# Substitutions in a minibinder against 6-carboxy-5,6,7,8-tetrahydropterin synthase

The target is 6-carboxy-5,6,7,8-tetrahydropterin synthase from Bacteroidota.

Target sequence: MLQITKIFNFETAHALHGYAGKCRNLHGHSYKLHVTVSSKTPEEGYLGGTGILMDFKDLKKLVNEKVVDKFDHRLILSKAYLAANPNLGELENLEIWDMEPSAENIILYIKEELKGGFPEDVELVKLVLYETSDSYAEWIK

Starting binder sequence: GIYFEKKDGYELVFDSDNRFLLVFEPKGRLHILPVDKNYNVQVPDDFQHVRKHADEFIESVQQ

The predicted pose of the binder on its target:
């Protein structure tokens, strides 16, 4: 199956409430996000028309607007974490989530933000989110 | 503990257990700066403009 992927980076801080270990502390990551799309109507042989599945510039614009601009240089905390640390509620650069902002939940959030944003004949088929060079979460359609 | 300060358009958050300092510049840029066991903030050469606020905040946390 023919697919195309674009890679994005953003800097986000977070903490996980109720988790044992270091992830319960405030910390940040240089996230690397792979966004992969495919055709809803795949064909055998060469692509017709323009020969393009989706313009990489259009994919870049969509993901920057829906994802990167919202996550970059932000701190994400759950309501539960804030209840335990109420002085942080005054922070202006804070995103408050109902759930814990784990890599798993961040990738699921990204999937929902991108939903419906692609051209009619294009679908999101895979997301990969690296927290470090060797640790990632993956969503596959 | 977790310590928080707003000053001069900066927002600073320090987690003393993990020894990381979060510095949000007035324009919202986030710096994630290690703080060593002696409470010295490790500020990269390219971002020395945040050092005064970072150092003052960490000094205040120690008191």

Every structure here, and every gain, loss or tie in binding, is computed rather than measured.

Round 1. The starting binder receives p.Glu11Leu and p.Arg29Phe. Its Glu11, on strand 2, lies against target Leu91 and Glu92 and hydrogen-bonds to Glu92 and Asn93; its Arg29 grazes target His73. Predicted affinity is severely compromised. No reliable bound structure emerges. Leucine cannot make glutamate's side-chain hydrogen bonds, which may matter, but either substitution could be responsible.

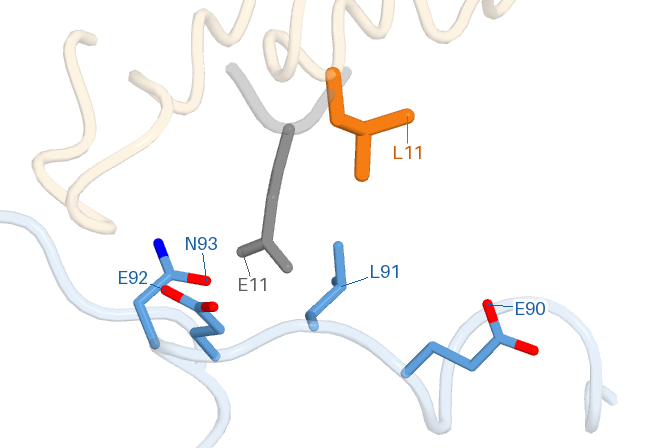
Binder p.Glu11Leu beside target Glu90 to Asn93, with the old side chain gray, the new one orange and target residues blue. Only one of the repeated predictions is pictured each time, with dashes for its possible hydrogen bonds; only those that persist from model to model count as bonds in the text.

Round 2. The starting binder now receives p.Glu11Gln and p.Asp17Asn. Its Glu11 sits near the like charge of target Glu92, while Asp17, in a loop, has no lasting contact. The variant is predicted to bind more strongly and becomes the running best. Gln11 still hydrogen-bonds to target Asn93 and the Glu92 backbone, and Asn17 brushes target Asn25. A neutral amide plausibly relieves repulsion at position 11, though this round cannot divide the credit.

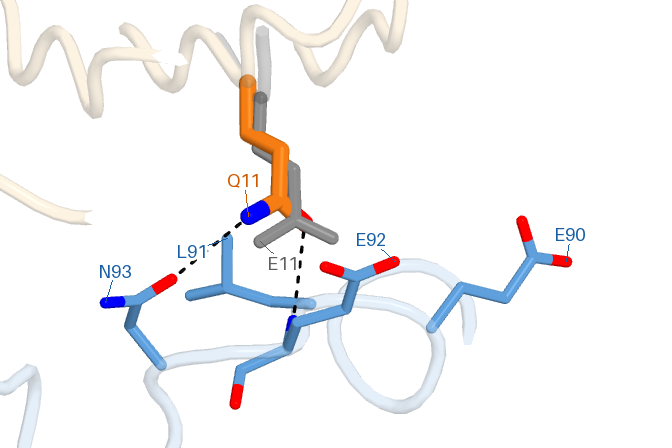
Binder p.Glu11Gln beside target Glu90 to Asn93.

Round 3. The substitution p.Phe24Leu replaces a strand 3 ring that rests on target Leu91 and Asn93. Modelled with the target, this variant is a weaker binder than the running best. Leu24 reaches only Asn93, and binder Gln11 loses its hydrogen bond to that residue. The larger ring probably covers Leu91 and steadies the polar contact next door.

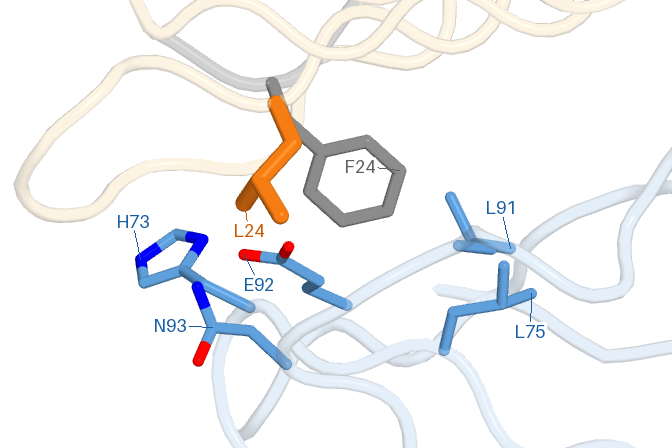
Binder p.Phe24Leu among target His73, Leu75 and Leu91 to Asn93.

Round 4. Next come p.Asp15Tyr and p.Leu30Ile. Binder Asp15, on strand 2, touches target Asn25 and Leu26 and hydrogen-bonds to the Leu26 backbone. Binder Leu30, on strand 4, leans on target His73 and bonds to it through its own backbone. The variant behaves computationally as a badly compromised binder. Its placement is too uncertain to read contacts from, and the pair alone cannot show which substitution is responsible.

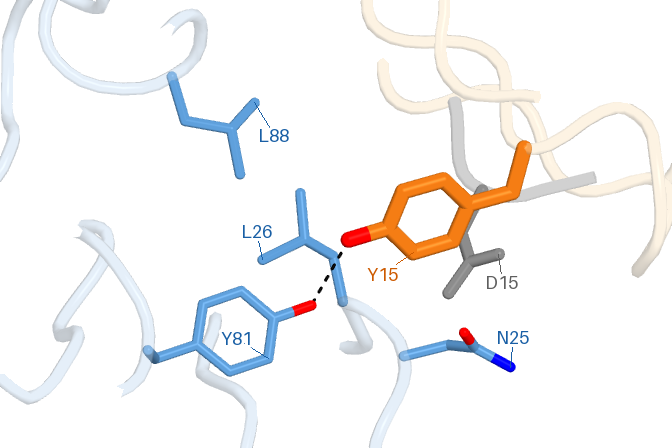
Binder p.Asp15Tyr near target Asn25, Leu26, Tyr81 and Leu88.

Round 5. Here p.Leu30Ile comes alone, altering the residue against target His73. This binder is expected to stick far worse than the running best. Again there is no dependable complex. Isoleucine branches closer to the backbone than leucine, so shape, and not just hydrophobicity, seems to matter. This substitution could account for round 4, leaving Tyr15 unjudged.

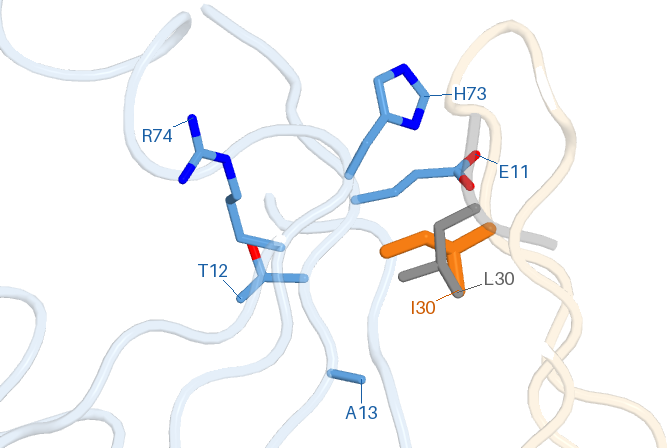
Binder p.Leu30Ile near target Glu11 to Ala13, His73 and Arg74.

Round 6. The pair p.Leu22Arg and p.Leu30Glu changes the strand 3 leucine covering target Ala13 and Leu75, along with the leucine at target His73. Predicted affinity falls steeply. The variant finds no convincing position on the target. Burying charges where leucines sat is likely costly, although the effects cannot be separated.

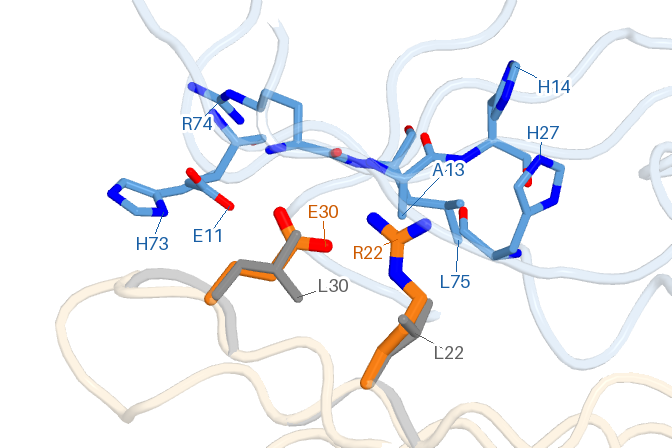
Binder p.Leu30Glu and p.Leu22Arg, laid onto the earlier design's pose, near target Ala13, His73 and Leu75.

Round 7. The substitution p.Phe20Val shrinks a strand 3 residue that only skims target His27. It seems from the model that the variant binds more strongly, and it becomes the running best. Val20 lightly touches target Leu26 and His27. Such faint contacts do not explain the gain; valine's preference for strands may help.

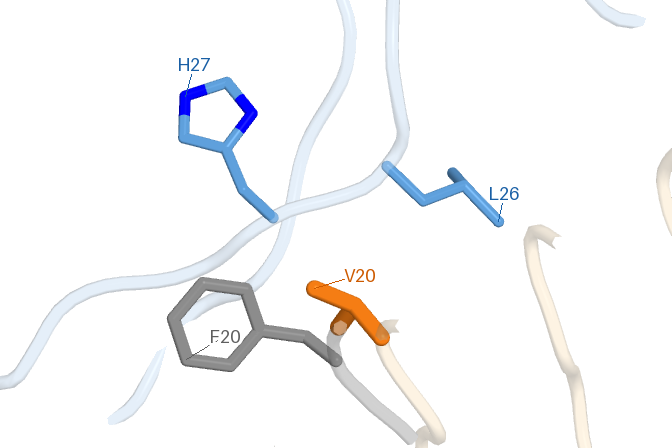
Binder p.Phe20Val beside target Leu26 and His27.

Round 8. Now p.Leu22His accompanies p.Ile32Tyr. Binder Leu22 covers target Ala13 and Leu75, and Ile32, on strand 4, sits against target Gly28. The modelled variant is a much weaker binder than the running best. His22 meets target Leu26 and His27 instead, while Tyr32 spreads across target Glu11, Gly28 and His29, hydrogen-bonding to the Thr12 and His29 backbones. Binder Ile2 and Asp15 stop nestling against Leu26. The new bonds apparently cannot repay the lost nonpolar contact.

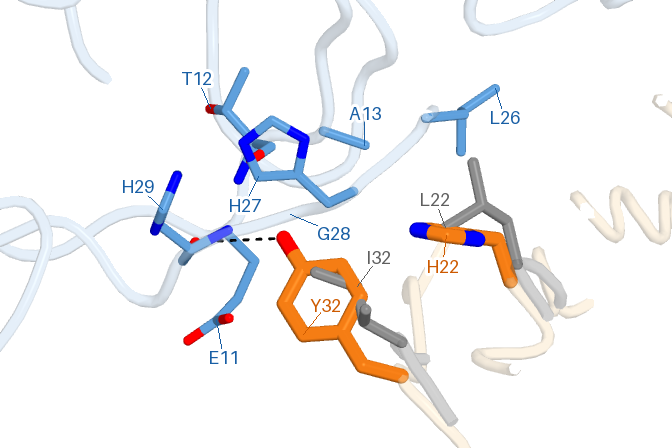
Binder p.Ile32Tyr and p.Leu22His near target Glu11 to Ala13 and Leu26 to His29.

Round 9. The substitutions p.Phe14Tyr, on strand 2, and p.Lys37Glu, in a loop, alter residues with no persistent target contact. The variant behaves as an improved binder in the prediction and becomes the running best. Neither new side chain engages the target, so contacts offer no explanation. An effect on the binder's fold or overall charge is possible.

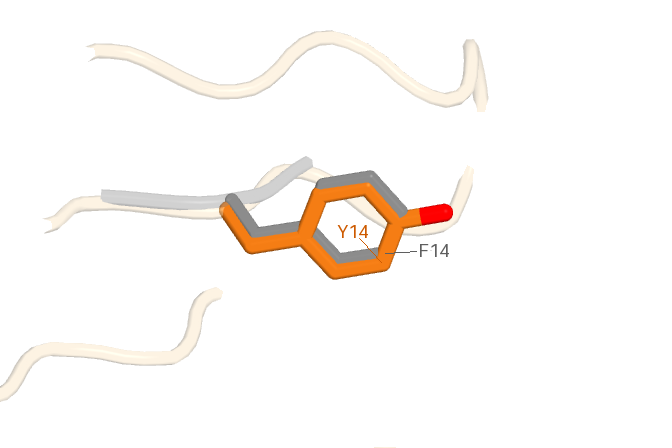
Binder p.Phe14Tyr, with no target residue close enough to draw.

Round 10. With p.Gln11Lys, a positive charge replaces the amide that lies along target Leu91 and Glu92 and hydrogen-bonds to Asn93 and the Glu92 backbone. This binder is predicted to stick far worse than the running best. Lys11 forms a salt bridge with Glu92 but gives up glutamine's hydrogen bonds, and binder Lys6 loses its own salt bridge to Glu92. The bridge has merely changed hands, probably at the price of those bonds.

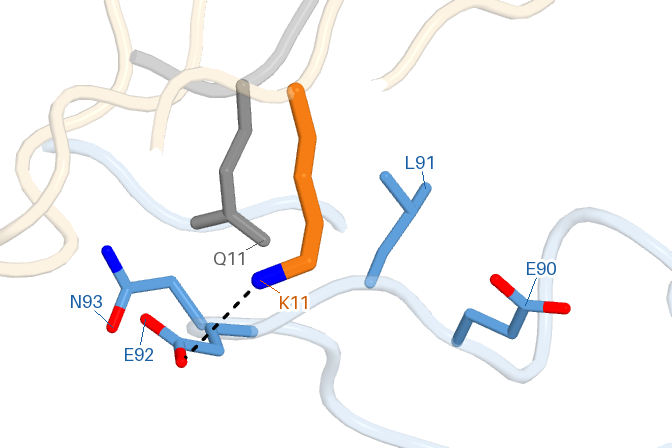
Binder p.Gln11Lys beside target Glu90 to Asn93.

Round 11. The pair p.Gln11Glu and p.Val20Phe restores starting residues, replacing the amide at target Glu92 and Asn93 and the valine grazing target Leu26. Computed affinity is heavily compromised. Glu11 hydrogen-bonds well but again faces the negative Glu92, and Phe20 makes only glancing contact. Binder Lys6 loses its salt bridge, and Ile2 its backbone bond to target Asn87. Repulsion may contribute, but round 7 suggests that Phe20 does too.

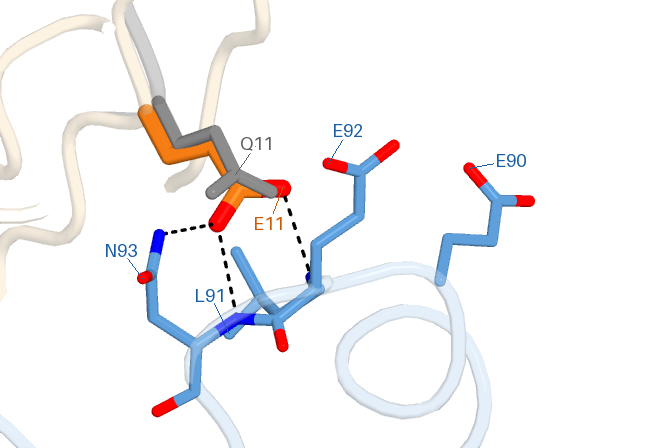
Binder p.Gln11Glu beside target Glu90 to Asn93.

Round 12. Strand 1 receives p.Ile2Pro and p.Phe4Tyr. Binder Ile2 touches target Leu26 and Leu88 and bonds through its backbone to Asn87; Phe4 lies over target Leu88, Glu90 and Leu91. The variant is predicted to bind about as strongly as the running best, which stays. Pro2 keeps those contacts and adds target Asn85. Tyr4 keeps Leu88 and Leu91, though it and binder Lys6 let go of Glu90, while binder Asn17 gains a hydrogen bond to target Asn25. Preserved cover of the leucines may explain the tie.

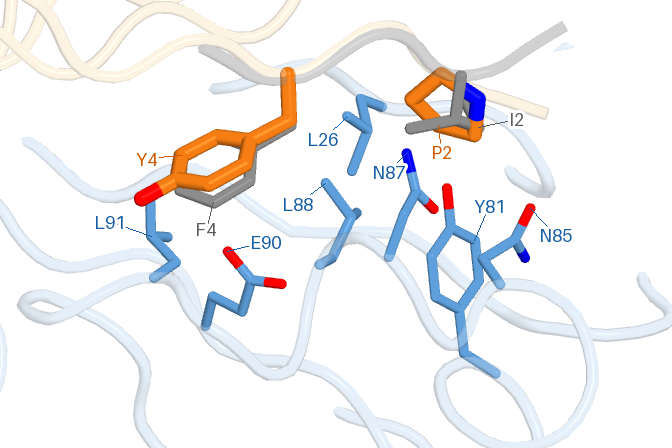
Binder p.Ile2Pro and p.Phe4Tyr near target Leu26, Asn85, Asn87, Leu88, Glu90 and Leu91.

Round 13. The substitution p.Asn17Asp returns a charge to the loop residue that brushes target Asn25. In the modelled complex, this variant is a weaker binder than the running best. Asp17 touches Asn25 just as lightly, so the contacts give no reason. The result does suggest that Asn17 contributed in round 2.

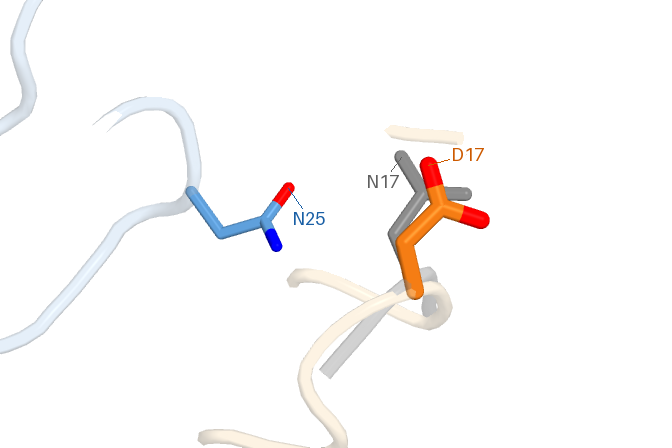
Binder p.Asn17Asp beside target Asn25.

Round 14. Next are p.Asp15Val and p.Gly28Ile. Binder Asp15 hydrogen-bonds to the target Leu26 backbone, and binder Gly28, at strand 4, just reaches target His73 and Asn93. The variant behaves computationally as a greatly compromised binder. Val15 still touches Leu26 but cannot make that bond, and Ile28 only grazes His73. The binder shifts, and its Ile2, Phe4 and Lys6 each lose contact with part of the target. Either the missing bond or bulk in place of glycine could be the cause.

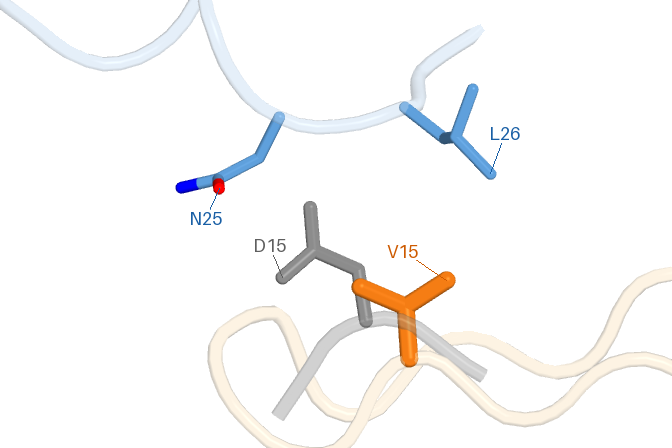
Binder p.Asp15Val beside target Asn25 and Leu26.

Round 15. The pair p.Phe4Ile and p.Phe24Tyr changes the ring on target Leu88, Glu90 and Leu91 and the ring on target Leu91 and Asn93. This binder is expected to stick far worse than the running best. Ile4 contacts target Asn87 and Leu88, Tyr24 hydrogen-bonds to the target Leu75 backbone, and binder Gln11 loses its bond to Asn93. Neither new residue covers Leu91, a likely cost that echoes round 3.

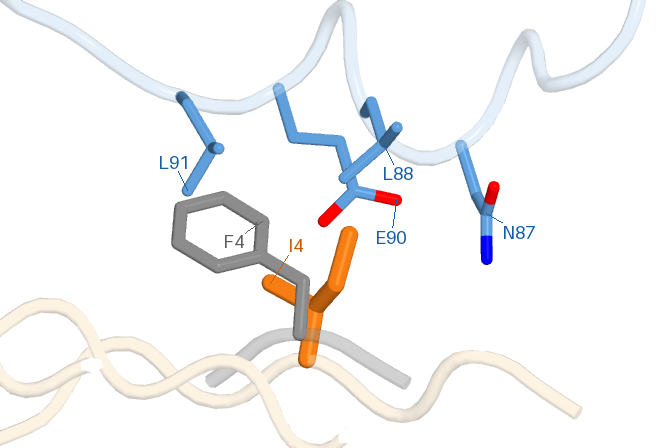
Binder p.Phe4Ile near target Asn87, Leu88, Glu90 and Leu91.

Round 16. The substitutions p.Ile2Val and p.Gln11Asn each remove a carbon, from the side chain on target Leu26 and Leu88 and from the amide at target Glu92 and Asn93. Predicted affinity is compromised. Val2 no longer reaches Leu26, and Asn11 touches only Leu91, without glutamine's hydrogen bonds. Both may simply be too short.

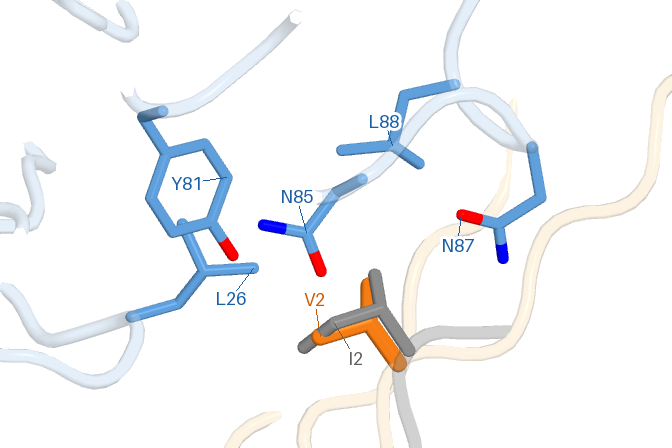
Binder p.Ile2Val near target Leu26, Tyr81, Asn85, Asn87 and Leu88.

Round 17. Here p.Val13Tyr joins p.Leu30Asn. Binder Val13, on strand 2, sits against target Leu88 and Leu91, and Leu30 against target His73. The model suggests that the variant binds far less strongly than the running best. The binder moves: Tyr13 meets target Leu75 and Leu91 and bonds to the Glu92 backbone, while Asn30 leaves His73 to hydrogen-bond with target Glu11 and His29. Crowding at position 13, loss of the leucine, or both may force the rearrangement.

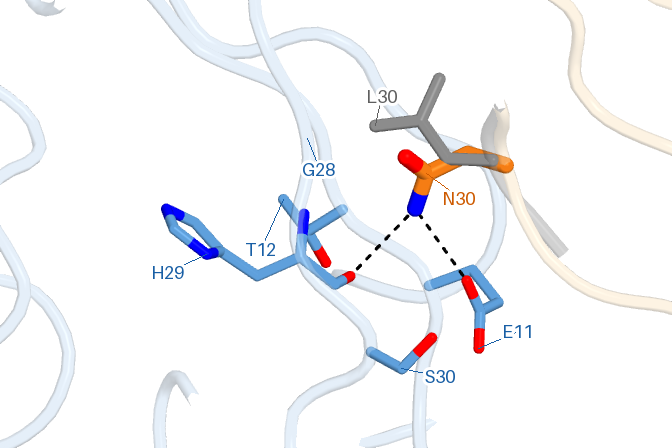
Binder p.Leu30Asn near target Glu11, Thr12 and Gly28 to Ser30, with the old binder laid onto the new pose.

The best design overall comes from round 9 and carries p.Glu11Gln, p.Phe14Tyr, p.Asp17Asn, p.Phe20Val and p.Lys37Glu. It is predicted to bind far better than the start, with a confidently modelled interface.

Final binder sequence: GIYFEKKDGYQLVYDSNNRVLLVFEPKGRLHILPVDENYNVQVPDDFQHVRKHADEFIESVQQ

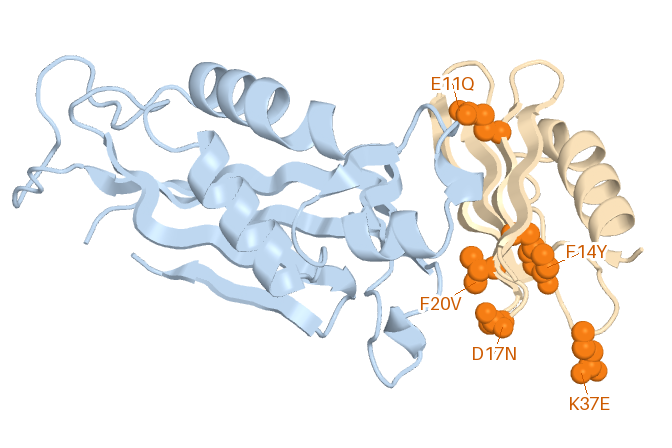
The whole final complex, with the target pale blue, the binder pale orange and side chains that differ from the start as orange spheres.

The predictions favor nonpolar cover for target Leu26, Leu88 and Leu91, supplied by binder Ile2, Phe4, Val13 and Phe24; proline at 2 with tyrosine at 4 is tolerated. They also favor keeping binder Leu22 on target Ala13 and Leu75, Ile32 on target Gly28, and especially Leu30 on target His73, where even isoleucine fares badly.

Among polar contacts, they favor a long, neutral amide at binder position 11 for target Glu92 and Asn93, with binder Lys6 supplying the salt bridge and Asp15 and Asn18 bonding to the target Leu26 backbone. At the margin, the binder does better with Asn17, Val20 and the Tyr14 and Glu37 pair. The changes to avoid, by these predictions, are charge or a shorter side chain at position 11, uncovering target Leu91, and trading close nonpolar fit for new hydrogen bonds.